Designing a minibinder for a plant leucine-rich repeat protein

The target is a leucine-rich repeat-containing N-terminal plant-type domain-containing protein from Pentapetalae, possibly just one domain of it.

Target sequence: MTTSLALSSLALIAFWASLAAGNADGDALTALKQSLSDPDHALDSWDPNLVNPCTWFHITCNSNNRVVRLDLAGLNLGGVLVPQLGNLDTLQYLELFKNNIQGSIPAELGNLKSLLSFDLYNNNISGTIPPALGNLKQLLFLRLNENPLLSGAVPPEILSLPNLRQLDVSSTGVAGAPPAPAAFR

Starting binder: MYEPKQIFADLELESLEEIKAKVEGIKLNGTKSKIEIMHVGEIRLFGEDAYYVEAKLSNGDAVKLHIKTSTKDKEEIRKIAEEIIKALQ

In silico complex, binder last:
Amino acid sequence: MTTSLALSSLALIAFWASLAAGNADGDALTALKQSLSDPDHALDSWDPNLVNPCTWFHITCNSNNRVVRLDLAGLNLGGVLVPQLGNLDTLQYLELFKNNIQGSIPAELGNLKSLLSFDLYNNNISGTIPPALGNLKQLLFLRLNENPLLSGAVPPEILSLPNLRQLDVSSTGVAGAPPAPAAFR
Amino acid sequence: MYEPKQIFADLELESLEEIKAKVEGIKLNGTKSKIEIMHVGEIRLFGEDAYYVEAKLSNGDAVKLHIKTSTKDKEEIRKIAEEIIKALQ
Repeated sequence: MTTSLALSSLALIAFWASLAAGNADGDALTALKQSLSDPDHALDSWDPNLVNPCTWFHITCNSNNRVVRLDLAGLNLGGVLVPQLGNLDTLQYLELFKNNIQGSIPAELGNLKSLLSFDLYNNNISGTIPPALGNLKQLLFLRLNENPLLSGAVPPEILSLPNLRQLDVSSTGVAGAPPAPAAFR
Repeated sequence: MYEPKQIFADLELESLEEIKAKVEGIKLNGTKSKIEIMHVGEIRLFGEDAYYVEAKLSNGDAVKLHIKTSTKDKEEIRKIAEEIIKALQ
């Protein structure tokens, strides 16, 4: 392996673009923090004065300091999700399961063009499944089970997703939802 | 603020010793430091269960590990994480 290409003009341009985009990621996550109820102080490390969110707990970034994972499972979080989450355009894993999150799924989450996994199961989500989630062409896993107040139907746009490997709407009010499987670990 | 070291360890594919050997080539700043595990939590990785471990070292460095393993015992996962982090030093 050689390092002879480390100082190309394209590498420097990509570096500066990555720094600017990392600030926008922090802004979106700060909006989420402000909307969530956090009685156990799981989000205390989320400091908006830092240059990017990549040192925050529960945040994983790529080598360009862009957010790729949000891992908030099992943190006793309440409150509601925010449209600004749709600005995390490098996000691959949105893992919010086993909390007390309420409200509806923001349609702006359909902007998460890199998303592979969206787990919101075992929460108190209400409303309907936004058809805009059908824009998530990379999506492999969509698990919304154990949200009893979620309603409506699975949008046809989601059923047509080309890479979807698992869609779980059991134990919801979604039309045709099966009962919950045996205790999910 | 230093950027944290990010390590992926798949114990379903490699032994702990193989993982430790790979990380021994990664240098942390400074001398050996005391390790404090700050968080161990569940995550999902490619549709399967995995674990996220965050640690701080007394010299100010931070380590974030993603550990895929068949055990679900969080104490065992903490010990695995400590072994990997010790190998970084």

All structures and outcomes here are computed predictions, and none has been tested in the laboratory.

Step 1. What happens with aspartate in place of the binder's Glu54 and arginine in place of its Lys64?

Prediction: The pair is expected to reduce affinity greatly. In the starting design, Glu54 in strand 3 rests against target Phe57, while Lys64 in strand 4 hydrogen-bonds to the backbone of target Cys54, Trp56 and Ile59. The variant cannot be placed reliably, so the start remains the incumbent, the best design so far.

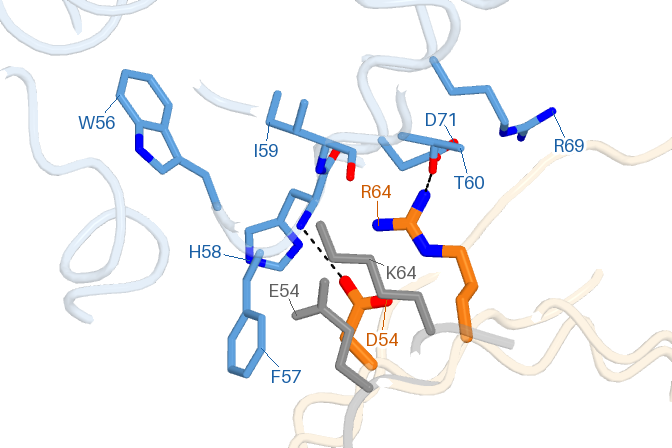
Arginine for Lys64 and aspartate for Glu54, with old side chains gray, new ones orange and target residues, including Trp56, Phe57 and Ile59, blue. These views use one predicted model apiece and draw its polar contacts as dashes; the text counts only contacts that most of the models share.

Step 2. What about isoleucine in place of Met38 and phenylalanine in place of Ile43, both in binder strand 2?

Prediction: Reduced affinity is expected. Met38 lies against target Phe57 and Ile43 against target Asp71, but the variant has no dependable binding mode. A bulky ring may sit poorly beside that aspartate, though either replacement could be responsible.

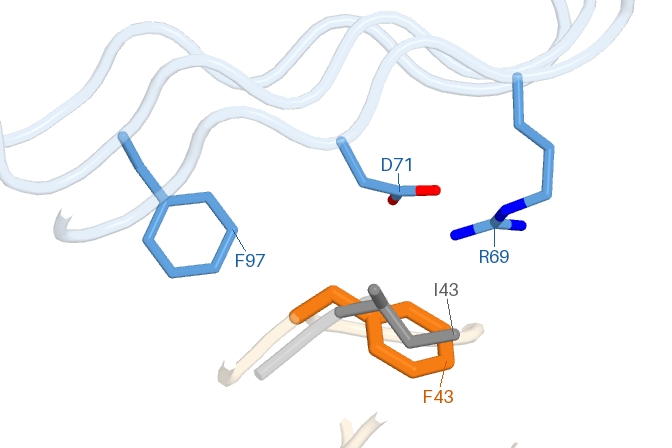
Phenylalanine for Ile43, with target Arg69, Asp71 and Phe97.

Step 3. How does the binder fare with asparagine in place of Arg44 and isoleucine in place of Phe46?

Prediction: Together they are expected to reduce affinity. Arg44 in strand 2 hydrogen-bonds through its backbone to target Arg69 and leans on target Glu95 and Phe97, while the loop residue Phe46 only grazes the target. Smaller side chains may cover less surface, but the variant's placement is too uncertain to tell.

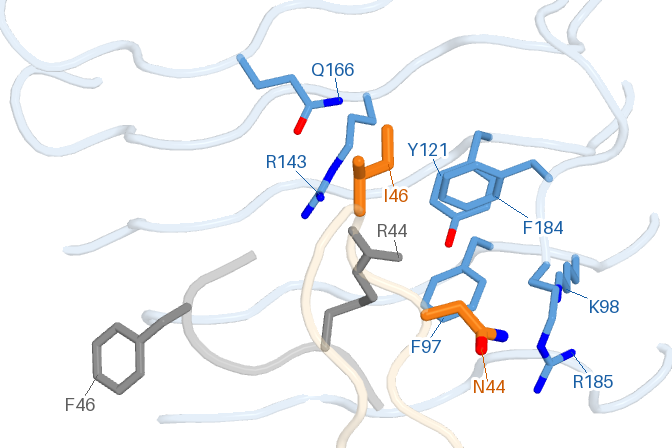
Asparagine for Arg44 and isoleucine for Phe46, overlaid on the earlier pose, with target Phe97, Tyr121 and Arg143.

Step 4. What does histidine in place of the binder's Lys64 do?

Prediction: It is expected to reduce affinity sharply. No convincing complex emerges. Lysine's long, flexible chain carries an ammonium group able to serve several backbone carbonyls at once, which a shorter, mostly neutral histidine probably cannot do.

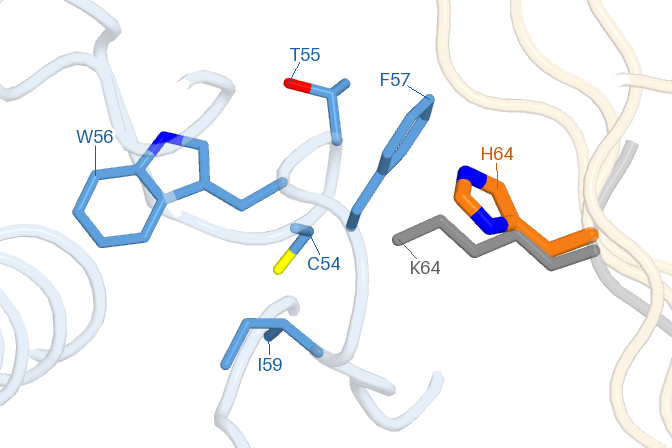
Histidine for Lys64, overlaid on the earlier pose, with target Cys54, Trp56 and Ile59.

Step 5. And tyrosine in place of Glu42, in binder strand 2?

Prediction: Affinity is expected to fall. Glu42 forms a salt bridge with target Lys98, which neutral tyrosine cannot make. That loss is a plausible cause, although the variant's contacts remain unresolved.

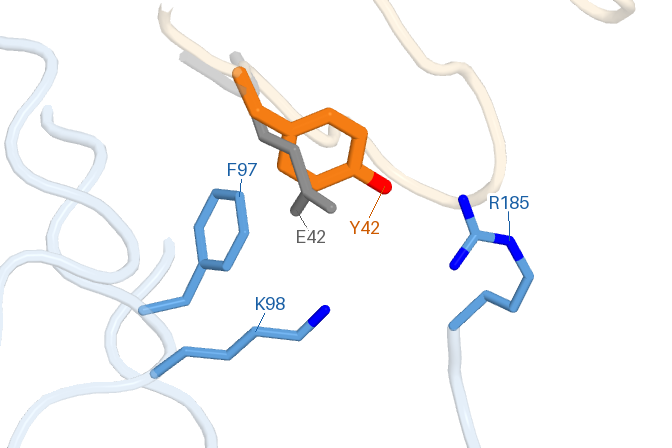
Tyrosine for Glu42, overlaid on the earlier pose, with target Phe97 and Lys98.

Step 6. What follows from tryptophan in place of His66, in binder strand 4?

Prediction: A large reduction in affinity is expected. His66 only brushes target Thr60 and Arg69, yet with tryptophan the binder finds no clear seat. A light contact need not mean spare room, and the double ring may be too large.

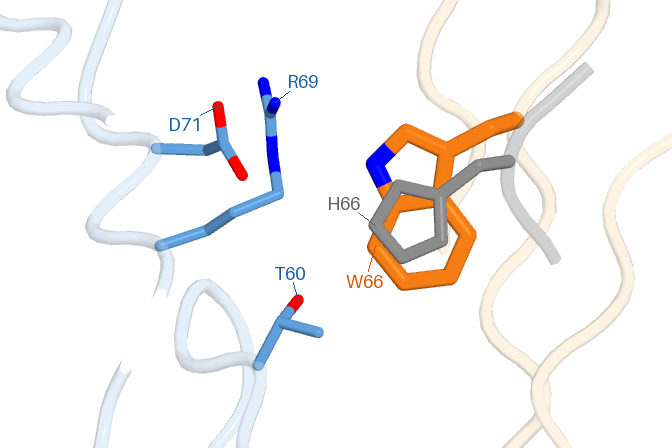
Tryptophan for His66, with target Thr60, Arg69 and Asp71.

Step 7. What if the binder has tyrosine in place of Arg44 and aspartate in place of Tyr52?

Prediction: Expected affinity is about unchanged, and the incumbent stays. Tyr44 keeps the backbone bond to target Arg69, hydrogen-bonds to target Tyr121 and removes a positive charge from beside target Arg143. In strand 3, however, Asp52 gives up packing against target His58 and brings a negative charge near target Asp71. A gain and a loss may be cancelling.

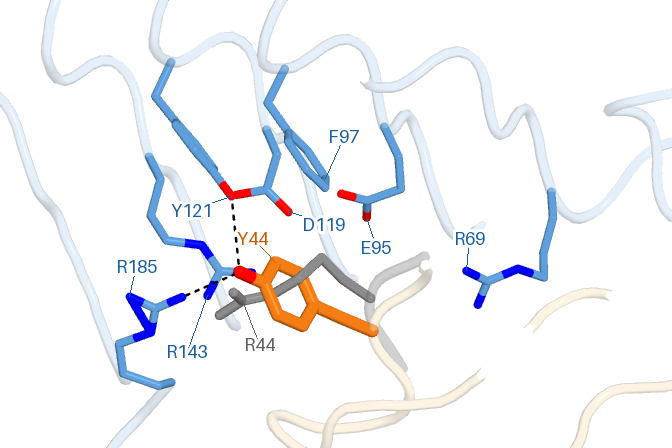
Tyrosine for Arg44, with target Arg69, Phe97, Tyr121 and Arg143.

Step 8. What does aspartate in place of the binder's Glu54 do alone?

Prediction: It is expected to enhance affinity greatly, and this variant becomes the incumbent. Asp54 still meets target Phe57 and adds a hydrogen bond to the backbone of target His58, while binder Pro4 gains contact with target Cys54. The shorter acidic side chain may fit this stretch more comfortably. The result also points to Arg64 as the liability in step 1.

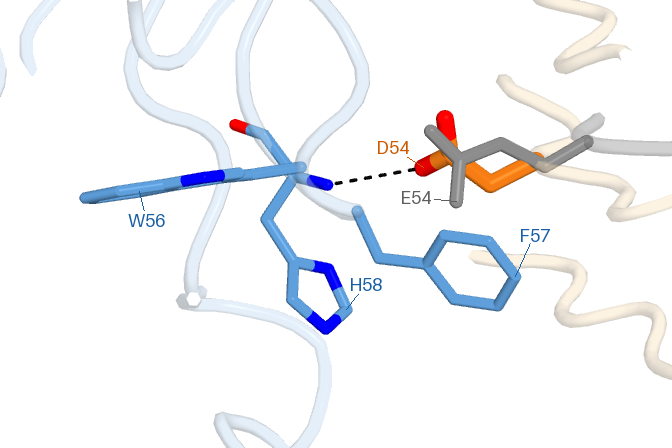
Aspartate for Glu54, with target Trp56, Phe57 and His58.

Step 9. What comes of reversing two binder charges, with arginine in place of Glu42 and glutamate in place of Lys64?

Prediction: This is expected to reduce affinity severely. The complex becomes ill defined. Arg42 would presumably repel target Lys98, and a negatively charged Glu64 cannot donate lysine's hydrogen bonds to the target backbone.

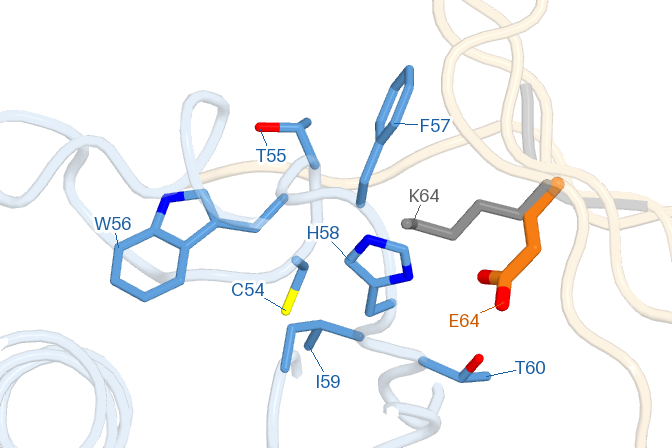
Glutamate for Lys64, overlaid on the earlier pose, with target Trp56 and Ile59.

Step 10. How about glutamate in place of the binder's Asp54, with tyrosine in place of Ala62 in strand 4?

Prediction: Much lower affinity is expected. Glu54 here retains both of aspartate's contacts, including the hydrogen bond, and Tyr62 touches target Thr55 as alanine does. Elsewhere some contacts appear and others vanish. These changes do not explain the drop, and they show that the bond to target His58 is not enough by itself.

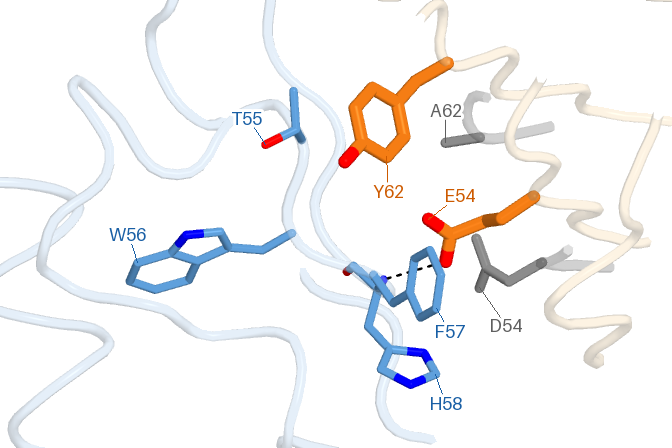
Glutamate for Asp54 and tyrosine for Ala62, with target Thr55, Phe57 and His58.

Step 11. What is the effect of isoleucine in place of Tyr52 and serine in place of Asp54, in binder strand 3?

Prediction: They are expected to reduce affinity greatly. In the incumbent, Tyr52 packs against and hydrogen-bonds to target His58 and Asp71, whereas Ile52 hardly reaches the target. Ser54 stays against target Phe57 but lacks the backbone bond to His58. The binder shifts, perhaps because both attachments to that histidine are gone.

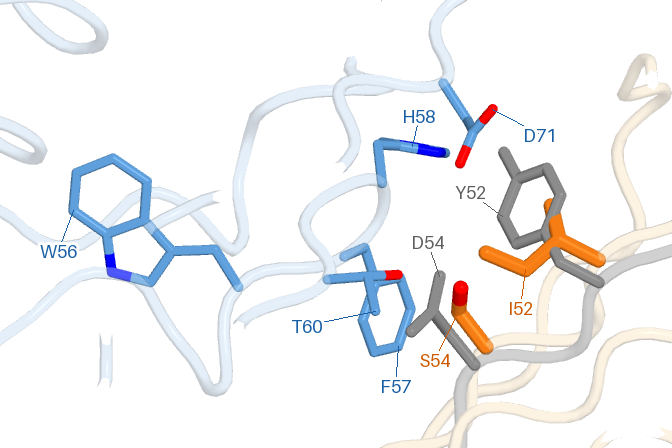
Isoleucine for Tyr52 and serine for Asp54, with target Phe57, His58 and Asp71.

Step 12. What about methionine in place of the binder's Phe46 and valine in place of its Lys64?

Prediction: Expected affinity drops steeply. No trustworthy arrangement is found. Phe46 only skims target Tyr93, so the likelier cause is Val64, which is short and cannot make lysine's bonds to target Trp56 and Ile59.

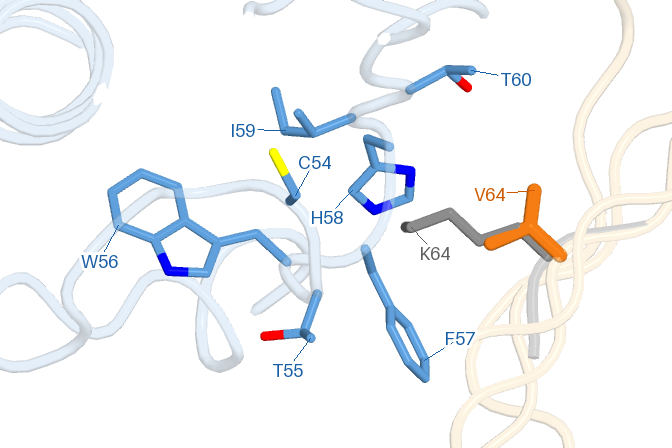
Valine for Lys64, overlaid on the earlier pose, with target Thr55, Trp56 and Ile59.

Step 13. What happens with glutamate in place of Asp49, in binder strand 3?

Prediction: Affinity is expected to stay much the same, and the replacement is not kept. Neither side chain has a steady partner on the target, although binder Glu42 picks up contact with target Phe97.

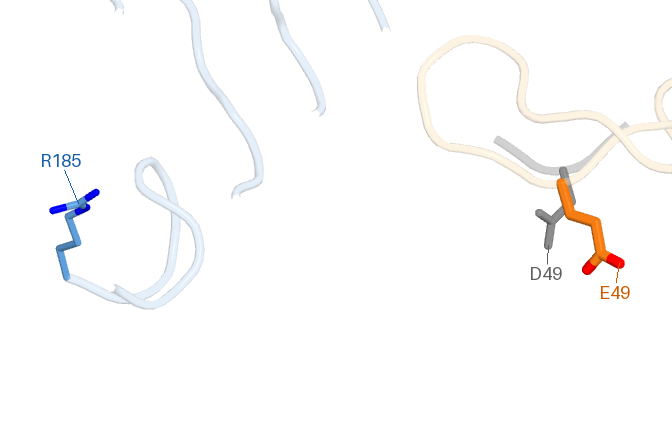
Glutamate for Asp49, with target Arg185.

Step 14. How does the binder fare with lysine in place of Met38 and valine in place of Ala62?

Prediction: The pair is expected to enhance affinity, and both join Asp54 in the incumbent. Met38 has no lasting contact by this stage, whereas Lys38 lies against target Phe57. Val62 keeps alanine's contact with target Thr55 and also reaches Phe57. Binder Gln6 and Phe8 gain packing, while Pro4, Ile37 and His39 lose some. A snugger fit around the target's aromatic ring may explain the gain, but neither replacement is tested alone.

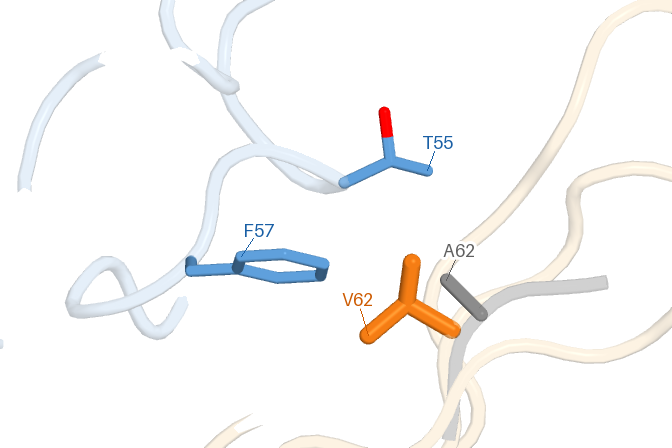
Valine for Ala62, with target Thr55 and Phe57.

Step 15. What if the binder has alanine in place of Gly47 and arginine in place of Lys64?

Prediction: A large loss of affinity is expected. The loop residue Gly47 sits at the edge of target Phe141 and Arg143, and Lys64 still bonds to the target backbone; how the variant docks is unclear. Alanine may contribute, but as in step 1, arginine's broad, flat tip seems a poor substitute for lysine's despite the equal charge.

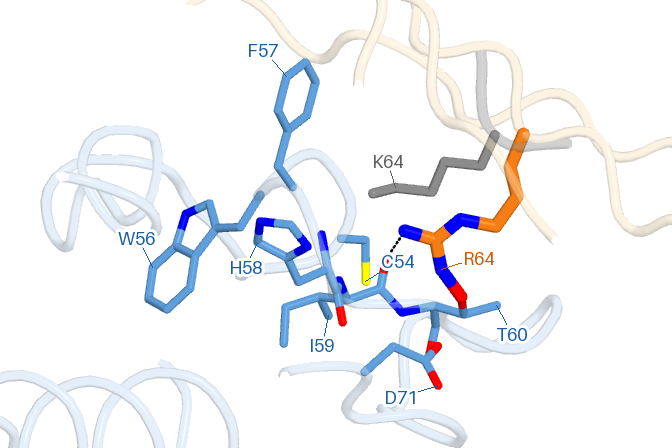
Arginine for Lys64, with target Trp56, Ile59 and Thr60.

Step 16. What follows from serine in place of both Thr31 and Ile43 in the binder?

Prediction: Enhanced affinity is expected, making this variant the incumbent. Loop position 31 has no steady target contact before or after. Ile43 merely packs against target Arg69 and Asp71, whereas Ser43 hydrogen-bonds to both. The binder's Gly47 backbone gains a bond to target Arg143, and its Tyr52 and His66 rearrange their hydrogen bonds. A small hydroxyl side chain plausibly suits the charged pair better than a hydrocarbon, though Ser43 is not tested alone.

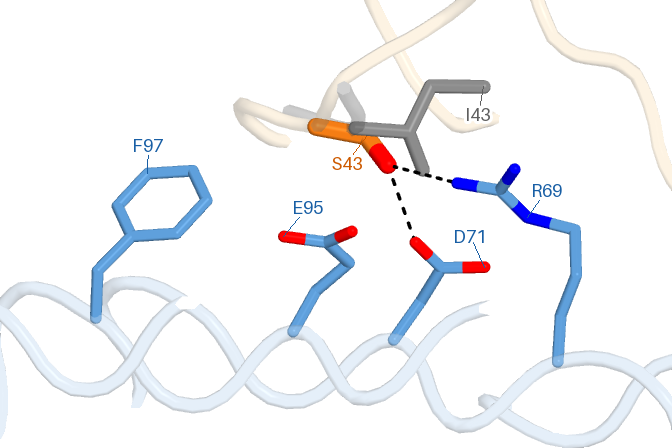
Serine for Ile43, with target Arg69 and Asp71.

The best design overall carries Ser31, Lys38, Ser43, Asp54 and Val62. It is predicted to bind far better than the start, with a confidently modelled interface.

Final binder: MYEPKQIFADLELESLEEIKAKVEGIKLNGSKSKIEIKHVGESRLFGEDAYYVDAKLSNGDVVKLHIKTSTKDKEEIRKIAEEIIKALQ

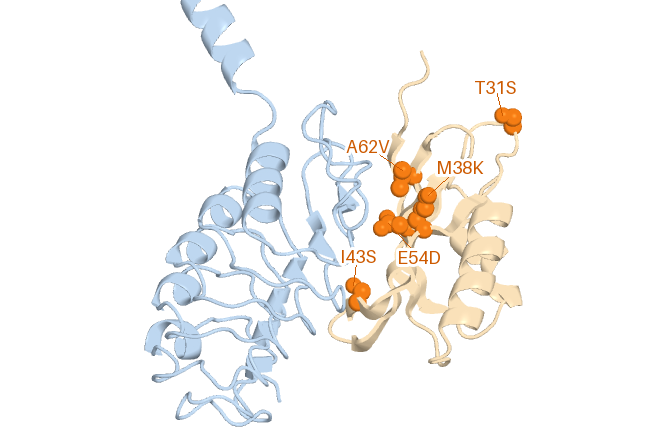
The whole final complex, with the target pale blue, the binder pale orange and side chains that differ from the start as orange spheres.

What does this target want from a binder? The predictions favor strands that satisfy the target's backbone from Trp56 to Ile59 while packing around its Phe57. On the binder, that means lysine at 64 and aspartate at 54, supported by the pairing of Lys38 and Val62. Around target Arg69 and Asp71, they favor side chains capable of hydrogen bonding: the binder's Ser43 and His66, along with Tyr52, which also lies against target His58. Binder position 42 appears best kept acidic, facing target Lys98, while position 44 seems to accept a large side chain, arginine or tyrosine, over target Phe97.

The predictions disfavor every variant tried that replaces the binder's Lys64, even with arginine, as well as tryptophan at 66 and loss of the acid at 42. With less certainty, because the replacements come in pairs, they also argue against bulky rings at binder positions 43 and 62 and against giving up the ring of Tyr52.